# How a Two-Helix Minibinder Meets Ribosomal Protein eL31: A Walk Through Its Interface

The target is the large ribosomal subunit protein eL31, and the binder is a 68-residue minibinder whose contacts come from two helices.

Target sequence (eL31, Boreoeutheria): MAPAKKGGEKKKGRSAINEVVTREYTINIHKRIHGVGFKKRAPRALKEIRKFAMKEMGTPDVRIDTRFNKAVWAKGIRNVPYRIRVQLSRKRNDEDSPNKLYTLVTYVPVTTFKNLQTVNVDEN

Starting binder sequence: NEEEREEIEEDLEIYEDLIIGAIEMLRELEEKMESEEDEEELEKLKKKAYEYEDFKKDQIEEYIKLLQ

In silico complex, binder last:
Amino acid sequence: MAPAKKGGEKKKGRSAINEVVTREYTINIHKRIHGVGFKKRAPRALKEIRKFAMKEMGTPDVRIDTRFNKAVWAKGIRNVPYRIRVQLSRKRNDEDSPNKLYTLVTYVPVTTFKNLQTVNVDEN
Amino acid sequence: NEEEREEIEEDLEIYEDLIIGAIEMLRELEEKMESEEDEEELEKLKKKAYEYEDFKKDQIEEYIKLLQ
């Protein structure tokens, strides 16, 4: 972080993009897969989720937790949920990795989306 | 061009993730079917396994198309 985070600019966001952070988001899947044929909904949804994570966390390296697909498709491959709650965790790679940071996408089970907002999460 | 290559590589990763996810779900379903004694529940599990097998096949076909 030290070599690239200089700038002292809250308005640039570079220091934020180099920081380890975890946040919870709600993603509206329905609007992102509107008009997509039945068999292509799952790959399109995953592509949109990856795009969302790249945009919000600023990392090109996005990894999907192995339990994510199981949770999202739990009611069947044909029943793509309208909304999902996800945890996006920007983490450090090892020093020998080509990318210094990556984002892990994890499913967050919820019973309601009422009053859910983007929140920071302690990852201890 | 580079933009087209990067998009193809992303799509390949997406299909790989879905294929792996389907394999893991199928493994879990097999374990459940081995321990399930209720014939109605067993039939539900079999139907779900067919859905995931078909889904896996579809993702593999899309993956192969991208390699061409």

Every structure and every ranking below is computed; no experiment stands behind any of them.

## The site and the starting design

The binder faces a target helix carrying Lys39, Ala42, Pro43, Leu46, Lys47, Arg50 and Met54. Beside it lie Thr66, Arg67, Asn69, Lys70 and Trp73, then a loop from Ala74 to Ile77. The surface is thus greasy in the middle and rich in positive charge around it.

The starting binder mirrors this. On its helix 1, Glu7 and Asp11 form salt bridges with the target's Lys47, Glu10 and Glu13 with Arg50, and Glu28 with Lys70. Between them, the binder's Ile14, Tyr15 and Leu18 cover Pro43 and its neighbors, while Met25 rests against Lys70. On helix 2, Phe55 touches Ala42 and Ile77, Tyr52 touches Ile77 and hydrogen-bonds to the backbone of Trp73, and Lys48 hydrogen-bonds to the backbone of Ala74. Asp58 and Glu62 pair with Lys39 and Lys40.

Each variant below changes the best design so far, and its swaps are kept only if it ranks higher.

## Glu7Phe/Glu28Ala

This variant changes two acidic residues on helix 1, near opposite ends of the interface. Computed binding goes down sharply, and neither swap is kept. In the starting design, Glu7 pairs with the target's Lys47 and Glu28 with Lys70. Neither Phe nor Ala carries a charge, so both salt bridges become impossible, which probably contributes to the fall. The variant's predicted complex is too uncertain to show what the new side chains touch, and the two effects cannot be separated.

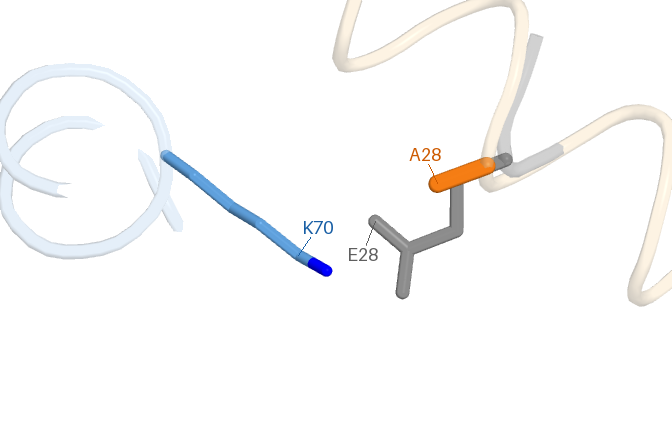
Close-up of Glu28Ala by the target's Lys70, with the old side chain in gray, the new one in orange and the target residue in blue. Only one of the repeated predictions is pictured each time, with dashes for its possible hydrogen bonds; some don't hold up in repeat predictions, and the text doesn't count them.

## Glu24Met/Glu28Asp/Asp54Glu

Here two swaps fall late in helix 1 and one in helix 2. Together they are predicted to be beneficial, and all three carry forward into the best design so far. Glu24 has only a glancing contact with the target's Thr66; Met24 rests against Thr66, Arg67 and Lys70. Asp28 keeps the salt bridge with Lys70, and residue 54 has no steady contact before or after. Met's longer, uncharged side chain may help by covering more surface, though no variant tests it alone. Nearby, Leu18 gains contact with Asn69 and Met25 with Ala74.

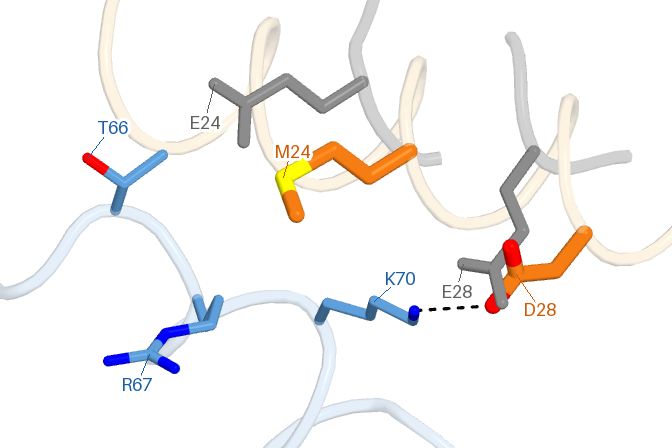
Close-up of Glu24Met and Glu28Asp beside the target's Thr66, Arg67 and Lys70.

## Ile14Leu/Leu18Ile/Gln59Trp

Two swaps exchange one branched aliphatic residue for another on helix 1, and the third puts a large aromatic on helix 2. Predicted affinity is much lower, so the best design so far keeps Ile14, Leu18 and Gln59. Ile14 lies against the target's Pro43, Leu46, Lys47 and Arg50, while Leu18 reaches Ala42, Pro43, Leu46, Asn69 and Trp73. Gln59 makes only slight contact with Lys39 and Pro43. Leu and Ile are equally greasy but differ in shape, so fit may be the issue, or Trp59 may be too bulky. With no reliable predicted complex, the contacts cannot decide.

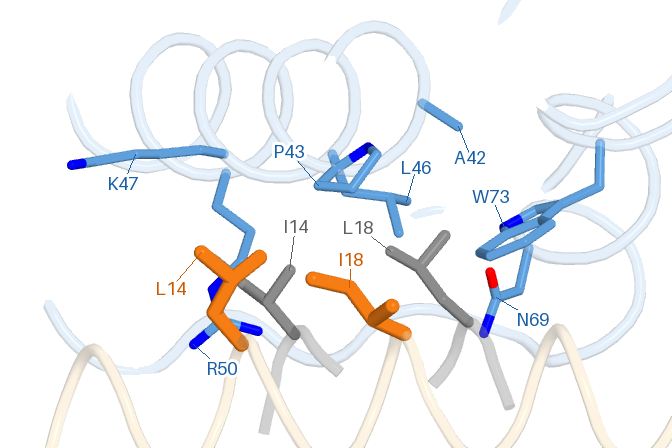
Close-up of Ile14Leu and Leu18Ile against the target's Ala42, Pro43, Leu46, Lys47, Arg50, Asn69 and Trp73.

## Met25Tyr/Tyr52Phe

One swap adds a hydroxyl-bearing ring on helix 1, and the other removes a hydroxyl on helix 2. The pair is predicted to be neutral, and neither swap is carried forward. Tyr25 still touches the target's Lys70 and Ala74, as Met25 does, and adds a hydrogen bond to the backbone of Ala74. Phe52 gives up Tyr52's hydrogen bonds to the backbone of Trp73 and Gly76, but keeps its contacts with Gly76 and Ile77 and adds one with Trp73. The gains and losses may roughly cancel.

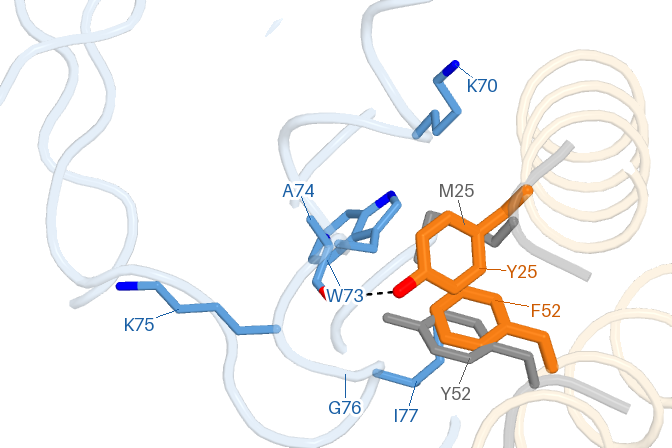
Close-up of Met25Tyr and Tyr52Phe around the target's Lys70, Trp73, Ala74, Lys75, Gly76 and Ile77.

## Glu43Lys/Lys48Met/Glu51Asp

All three swaps lie on helix 2. Computed binding stays about level, and the best design so far is unchanged. Residue 43 has no steady contact with either side chain. Met48 loses Lys48's hydrogen bond to the backbone of the target's Ala74 and only grazes the loop, whereas Asp51 gains a salt bridge with Arg78. One lost polar contact and one new charge pair may offset each other, but the variant does not measure either separately.

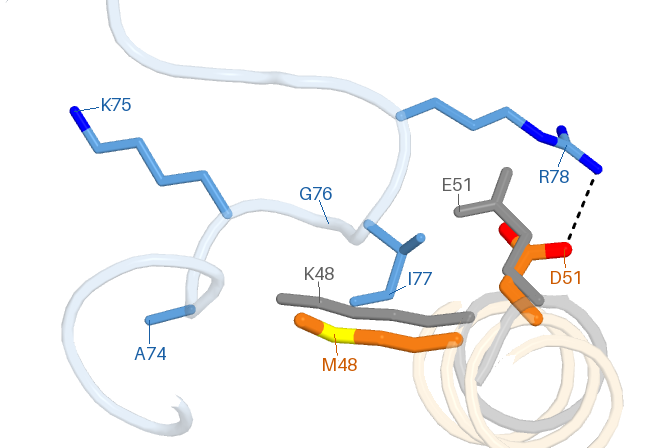
Close-up of Lys48Met and Glu51Asp near the target's Ala74, Lys75, Gly76, Ile77 and Arg78.

## Asp17Thr/Met25Gln/Tyr52Met

This variant alters two positions on helix 1 and one on helix 2. The set is predicted to be strongly deleterious, and none of it is kept. Thr17 retains the hydrogen bond from the binder's own backbone to the target's Asn69 and also touches Leu46. Gln25, however, keeps only a faint contact with Lys70 and loses Ala74. Met52 loses the hydrogen bonds to the Trp73 and Gly76 backbone and touches only Ile77. A likely factor is the loss of contact at positions 25 and 52, in unknown proportion.

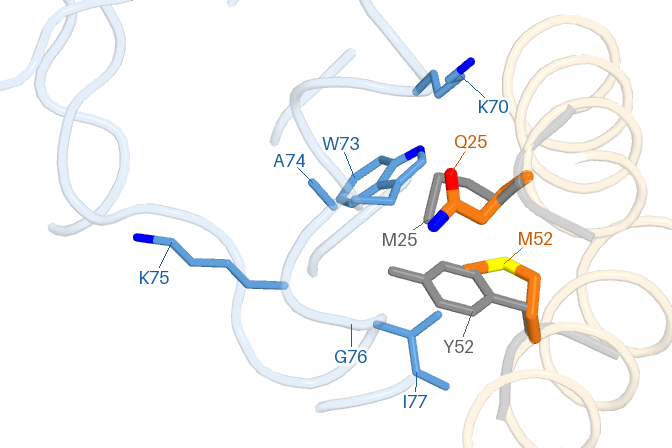
Close-up of Met25Gln and Tyr52Met near the target's Lys70, Trp73, Ala74, Lys75, Gly76 and Ile77.

## Asp28Glu/Phe55Leu

One swap lengthens an acid on helix 1, and the other replaces an aromatic ring on helix 2. Computed binding drops a long way, leaving Asp28 and Phe55 in place. Glu28 still forms the salt bridge with the target's Lys70. Leu55 holds on to Ile77 and gains Trp73, but loses Ala42, and Met24 and Met25 each lose a contact nearby. The smaller, non-aromatic Leu may fill this spot less well than Phe, although the acid swap has not been ruled out as a contributor.

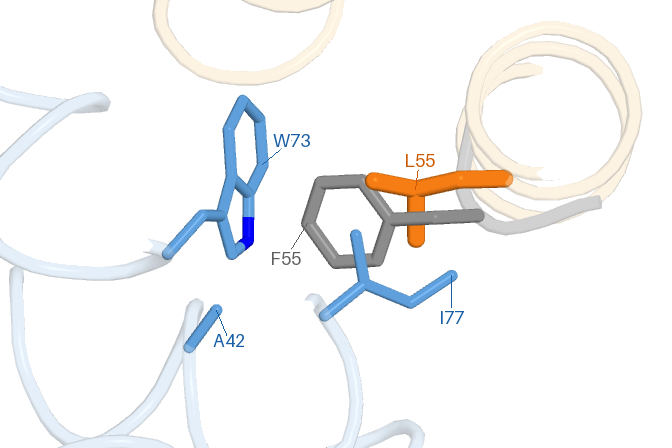
Close-up of Phe55Leu with the target's Ala42, Trp73 and Ile77.

## Glu7Thr/Ile14Leu

Both swaps are on helix 1, one at a charged position and one at a greasy one. Predicted affinity is lower, and the best design so far stands. Thr7 has no steady target contact, so Glu7's salt bridge with Lys47 is gone. Leu14 still meets Leu46 and Lys47 but no longer Pro43 or Arg50. Asp17 picks up a salt bridge with Arg50 as Glu10 loses its own. The missing charge at position 7 and the reduced contact at 14 both fit the result, and neither can be singled out.

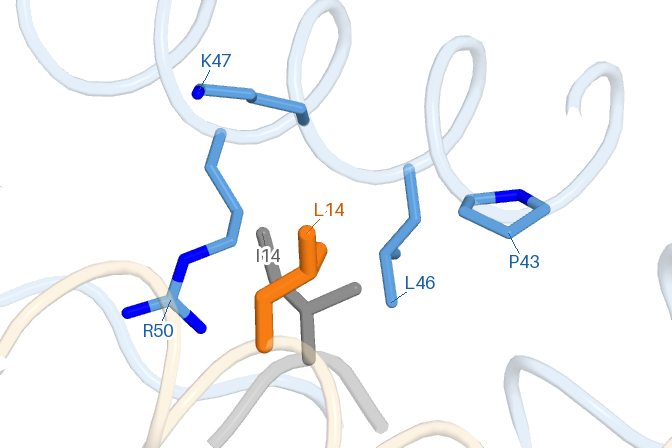
Close-up of Ile14Leu with the target's Pro43, Leu46, Lys47 and Arg50.

## Glu7Asn/Phe55Arg/Asp58Gly

This variant touches helix 1 once and helix 2 twice. It is predicted to be strongly deleterious, and all three original residues remain. They supply a salt bridge from Glu7 to the target's Lys47, contact from Phe55 with Ala42 and Ile77, and a salt bridge from Asp58 to Lys39. Asn and Gly cannot replace the lost negative charges, and Arg55 adds a positive one to a site already rich in them, a plausible source of trouble. The predicted complex is too unsure to reveal the new contacts.

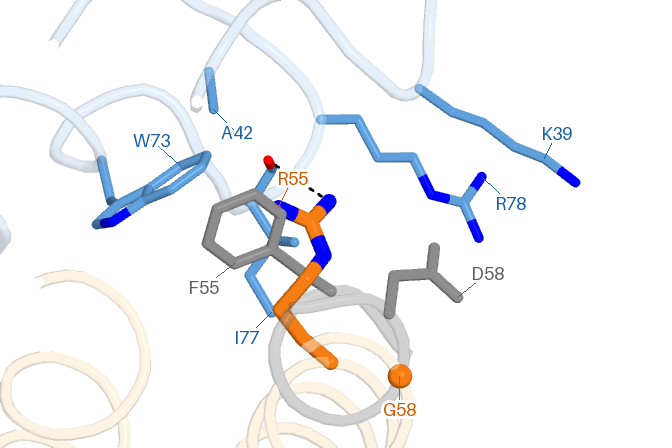
Close-up of Phe55Arg and Asp58Gly near the target's Lys39, Ala42, Trp73, Ile77 and Arg78.

## Asp17Trp/Asp58Trp

Two acids, one on each helix, become large aromatics. Computed binding falls heavily, and neither swap is carried forward. Trp17 touches the target's Leu46 and Ile64 while the binder backbone there keeps its hydrogen bond to Asn69. Trp58 touches Phe38, Lys39 and Ile77, but Asp58's salt bridge with Lys39 is lost. More contact therefore does not mean a better rank. The bulk of two Trp side chains may disturb the fit, as Leu18 and Met24 each lose a contact.

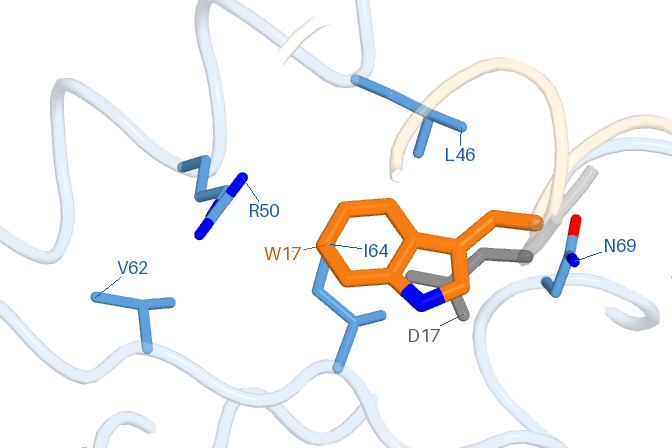
Close-up of Asp17Trp near the target's Leu46, Arg50, Val62, Ile64 and Asn69.

## Met24Trp/Met25Ile

Neighboring methionines on helix 1 change to an aromatic and a branched aliphatic residue. The outcome is predicted to be neutral, and the best design so far keeps both methionines. Trp24 touches the same target residues as Met24: Thr66, Arg67 and Lys70. Ile25 keeps Lys70 and Ala74 and adds Trp73, while Leu18 loses Asn69. Since all the side chains involved are largely apolar, the similar contacts offer a reasonable explanation for the similar rank.

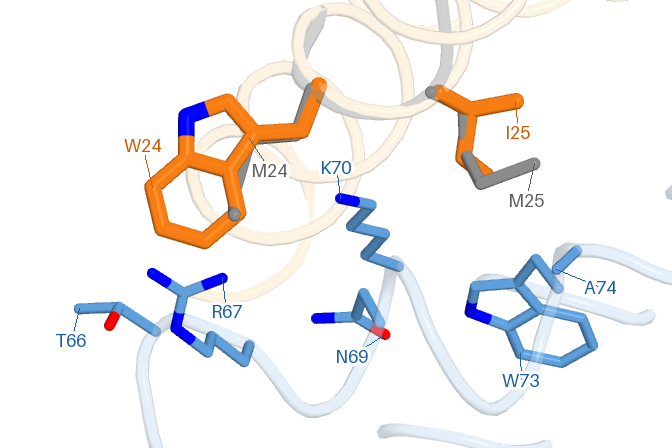
Close-up of Met24Trp and Met25Ile near the target's Thr66, Arg67, Asn69, Lys70, Trp73 and Ala74.

## Lys48Met/Tyr52Phe

These two swaps sit one turn apart on helix 2, facing the target's loop. The pair is predicted to be beneficial, and both swaps join the best design so far. Met48 trades Lys48's hydrogen bond to the Ala74 backbone for contact with Gly76. Phe52 drops Tyr52's hydrogen bonds to the backbone of Trp73 and Gly76 but touches Trp73, Gly76 and Ile77. A less polar surface may suit this patch. Still, each swap also appears in an earlier, neutral variant with other partners, and the contacts do not fully explain why this pairing ranks higher.

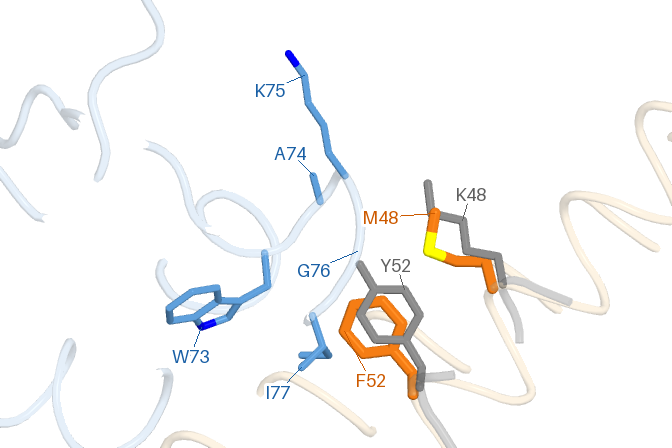
Close-up of Lys48Met and Tyr52Phe by the target's Trp73, Ala74, Lys75, Gly76 and Ile77.

## Glu10Met/Ile14Val/Phe55Ala

Two swaps fall on helix 1 and one on helix 2. Predicted affinity is lower, so none is kept. Met10 touches the target's Lys47, Lys51 and Met54 but gives up Glu10's salt bridge with Arg50, though Asp17 now pairs with that arginine. Val14 loses contact with Arg50, and Ala55 loses Ala42 while keeping Ile77. Val and Ala are smaller than the residues they replace, so reduced coverage may matter, alongside the lost charge at position 10.

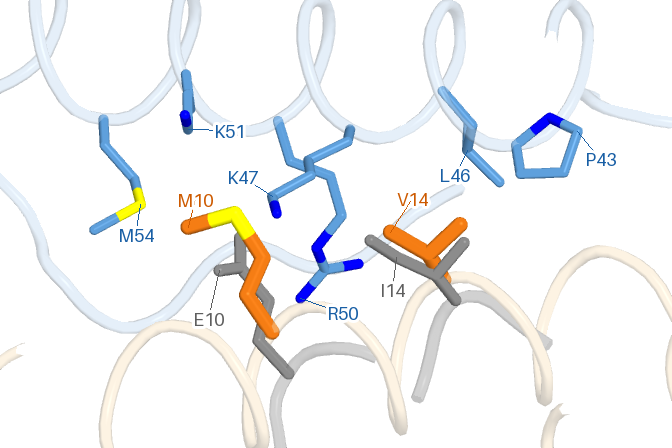
Close-up of Glu10Met and Ile14Val near the target's Pro43, Leu46, Lys47, Arg50, Lys51 and Met54.

## Ile20Gln/Gly21Ile/Phe55Ala

Two adjacent helix 1 residues change together with Phe55 on helix 2. The combination is predicted to be deleterious, and the best design so far is retained. Residue 20 has no steady contact in either form. Ile21 turns Gly21's faint touch into real contact with the target's Asn69 and Trp73, yet the variant still ranks lower. Ala55 again keeps Ile77 and loses Ala42, consistent with its small size. Glu10 also loses its salt bridge with Arg50, so the cause remains shared.

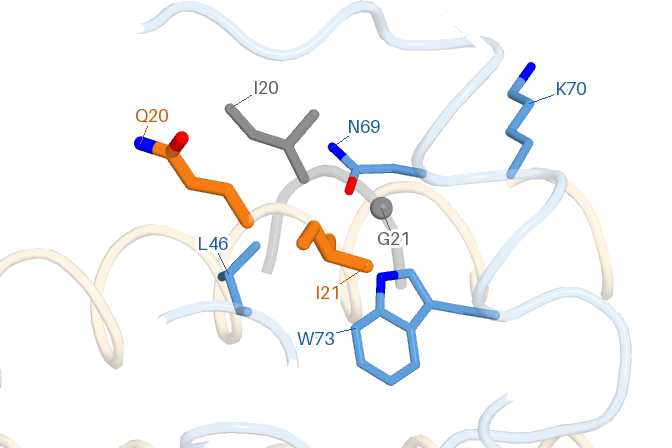
Close-up of Ile20Gln and Gly21Ile near the target's Leu46, Asn69, Lys70 and Trp73.

## Glu10Met/Gln59Ser

One swap removes an acid from helix 1, and the other shortens a polar residue on helix 2. Computed binding goes down, and both original residues stay. Met10 again touches the target's Lys47, Lys51 and Met54 in place of Glu10's salt bridge with Arg50. Ser59 merely loses a slight contact with Pro43. Losing a negative charge amid positive ones is a likely contributor, even though Asp17 gains a salt bridge with Arg50 and Glu62 one with Lys40.

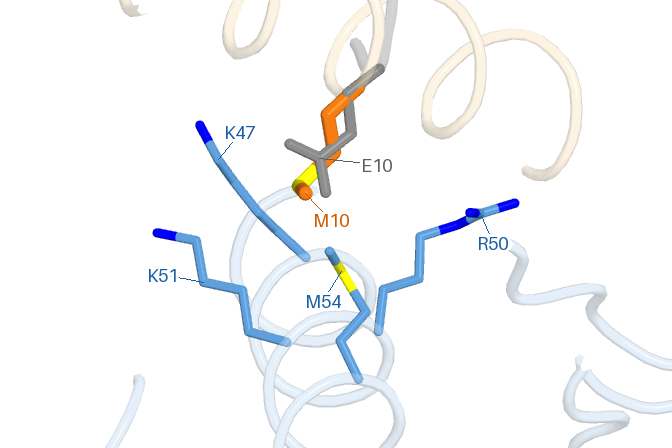
Close-up of Glu10Met near the target's Lys47, Arg50, Lys51 and Met54.

## Glu7Tyr/Tyr15Phe/Phe52Leu

Two swaps lie on helix 1 and one on helix 2. The variant is predicted to be strongly deleterious, and nothing is carried forward. Tyr7 has no steady contact, so the salt bridge with the target's Lys47 disappears. Phe15 still rests on Pro43, as Tyr15 does. Leu52 loses Trp73 and Gly76 and only grazes Ile77. The lost charge at 7 and the lost aromatic ring at 52 are both plausible causes, and they cannot be separated here.

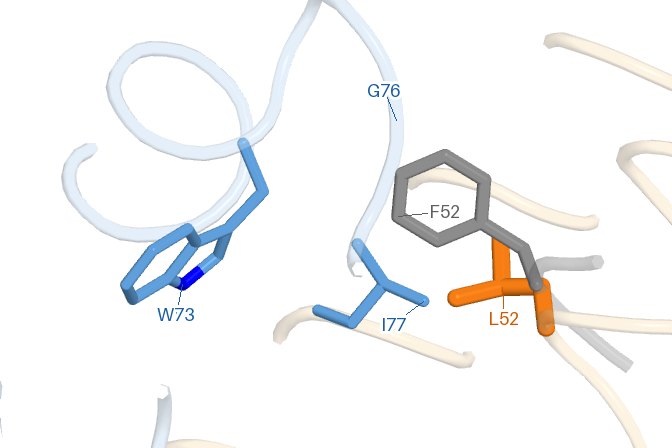
Close-up of Phe52Leu near the target's Trp73, Gly76 and Ile77.

## The final design

The overall best is the design reached with Lys48Met/Tyr52Phe. It differs from the start by Glu24Met, Glu28Asp, Lys48Met, Tyr52Phe and Asp54Glu, and its predicted affinity is much higher than the starting design's.

Final binder sequence: NEEEREEIEEDLEIYEDLIIGAIMMLRDLEEKMESEEDEEELEKLKKMAYEFEEFKKDQIEEYIKLLQ

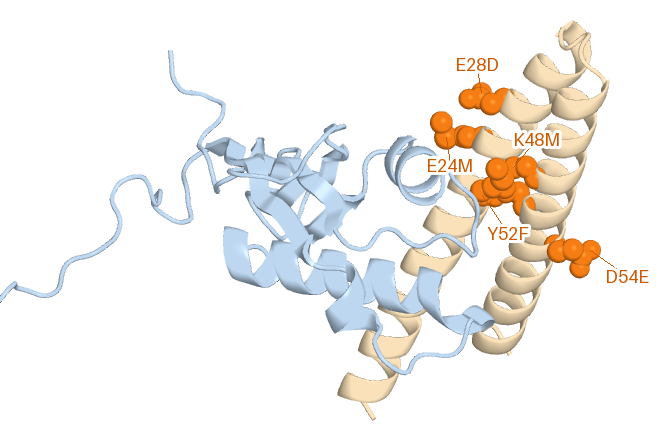
The whole final complex, with the target in pale blue, the binder in pale orange and the side chains that differ from the start as orange spheres.

## What this target wants from a binder

The predictions favor an acidic rim around a greasy center. Glu7, Glu10, Asp11 and Glu13 face the target's Lys47 and Arg50, and residue 28 faces Lys70. Every variant that removes the acid at 7 or 10 ranks lower, though always alongside other swaps. At 28, both Asp and Glu form the salt bridge. Asp58 is best left alone for now, since both variants replacing it fall far.

In the center, the predictions favor keeping Ile14, Leu18 and Phe55. Leu or Val at 14, and Leu, Ala or Arg at 55, appear only in variants that rank lower, again never alone. Position 52 seems to want an aromatic ring: Phe and Tyr both serve, while variants with Met or Leu fall far. Positions 24 and 25 are more forgiving of large, mostly apolar side chains, but the variant with Gln25 does poorly. Met48 ranks well beside Phe52, yet is neutral in other company.

What to avoid, then, is stripping acids from the rim, shrinking or charging the center, and assuming that added contact must help: Trp17 and Ile21 both gain contact in variants that rank lower. Because most swaps are tested in groups, these remain leads to test one at a time.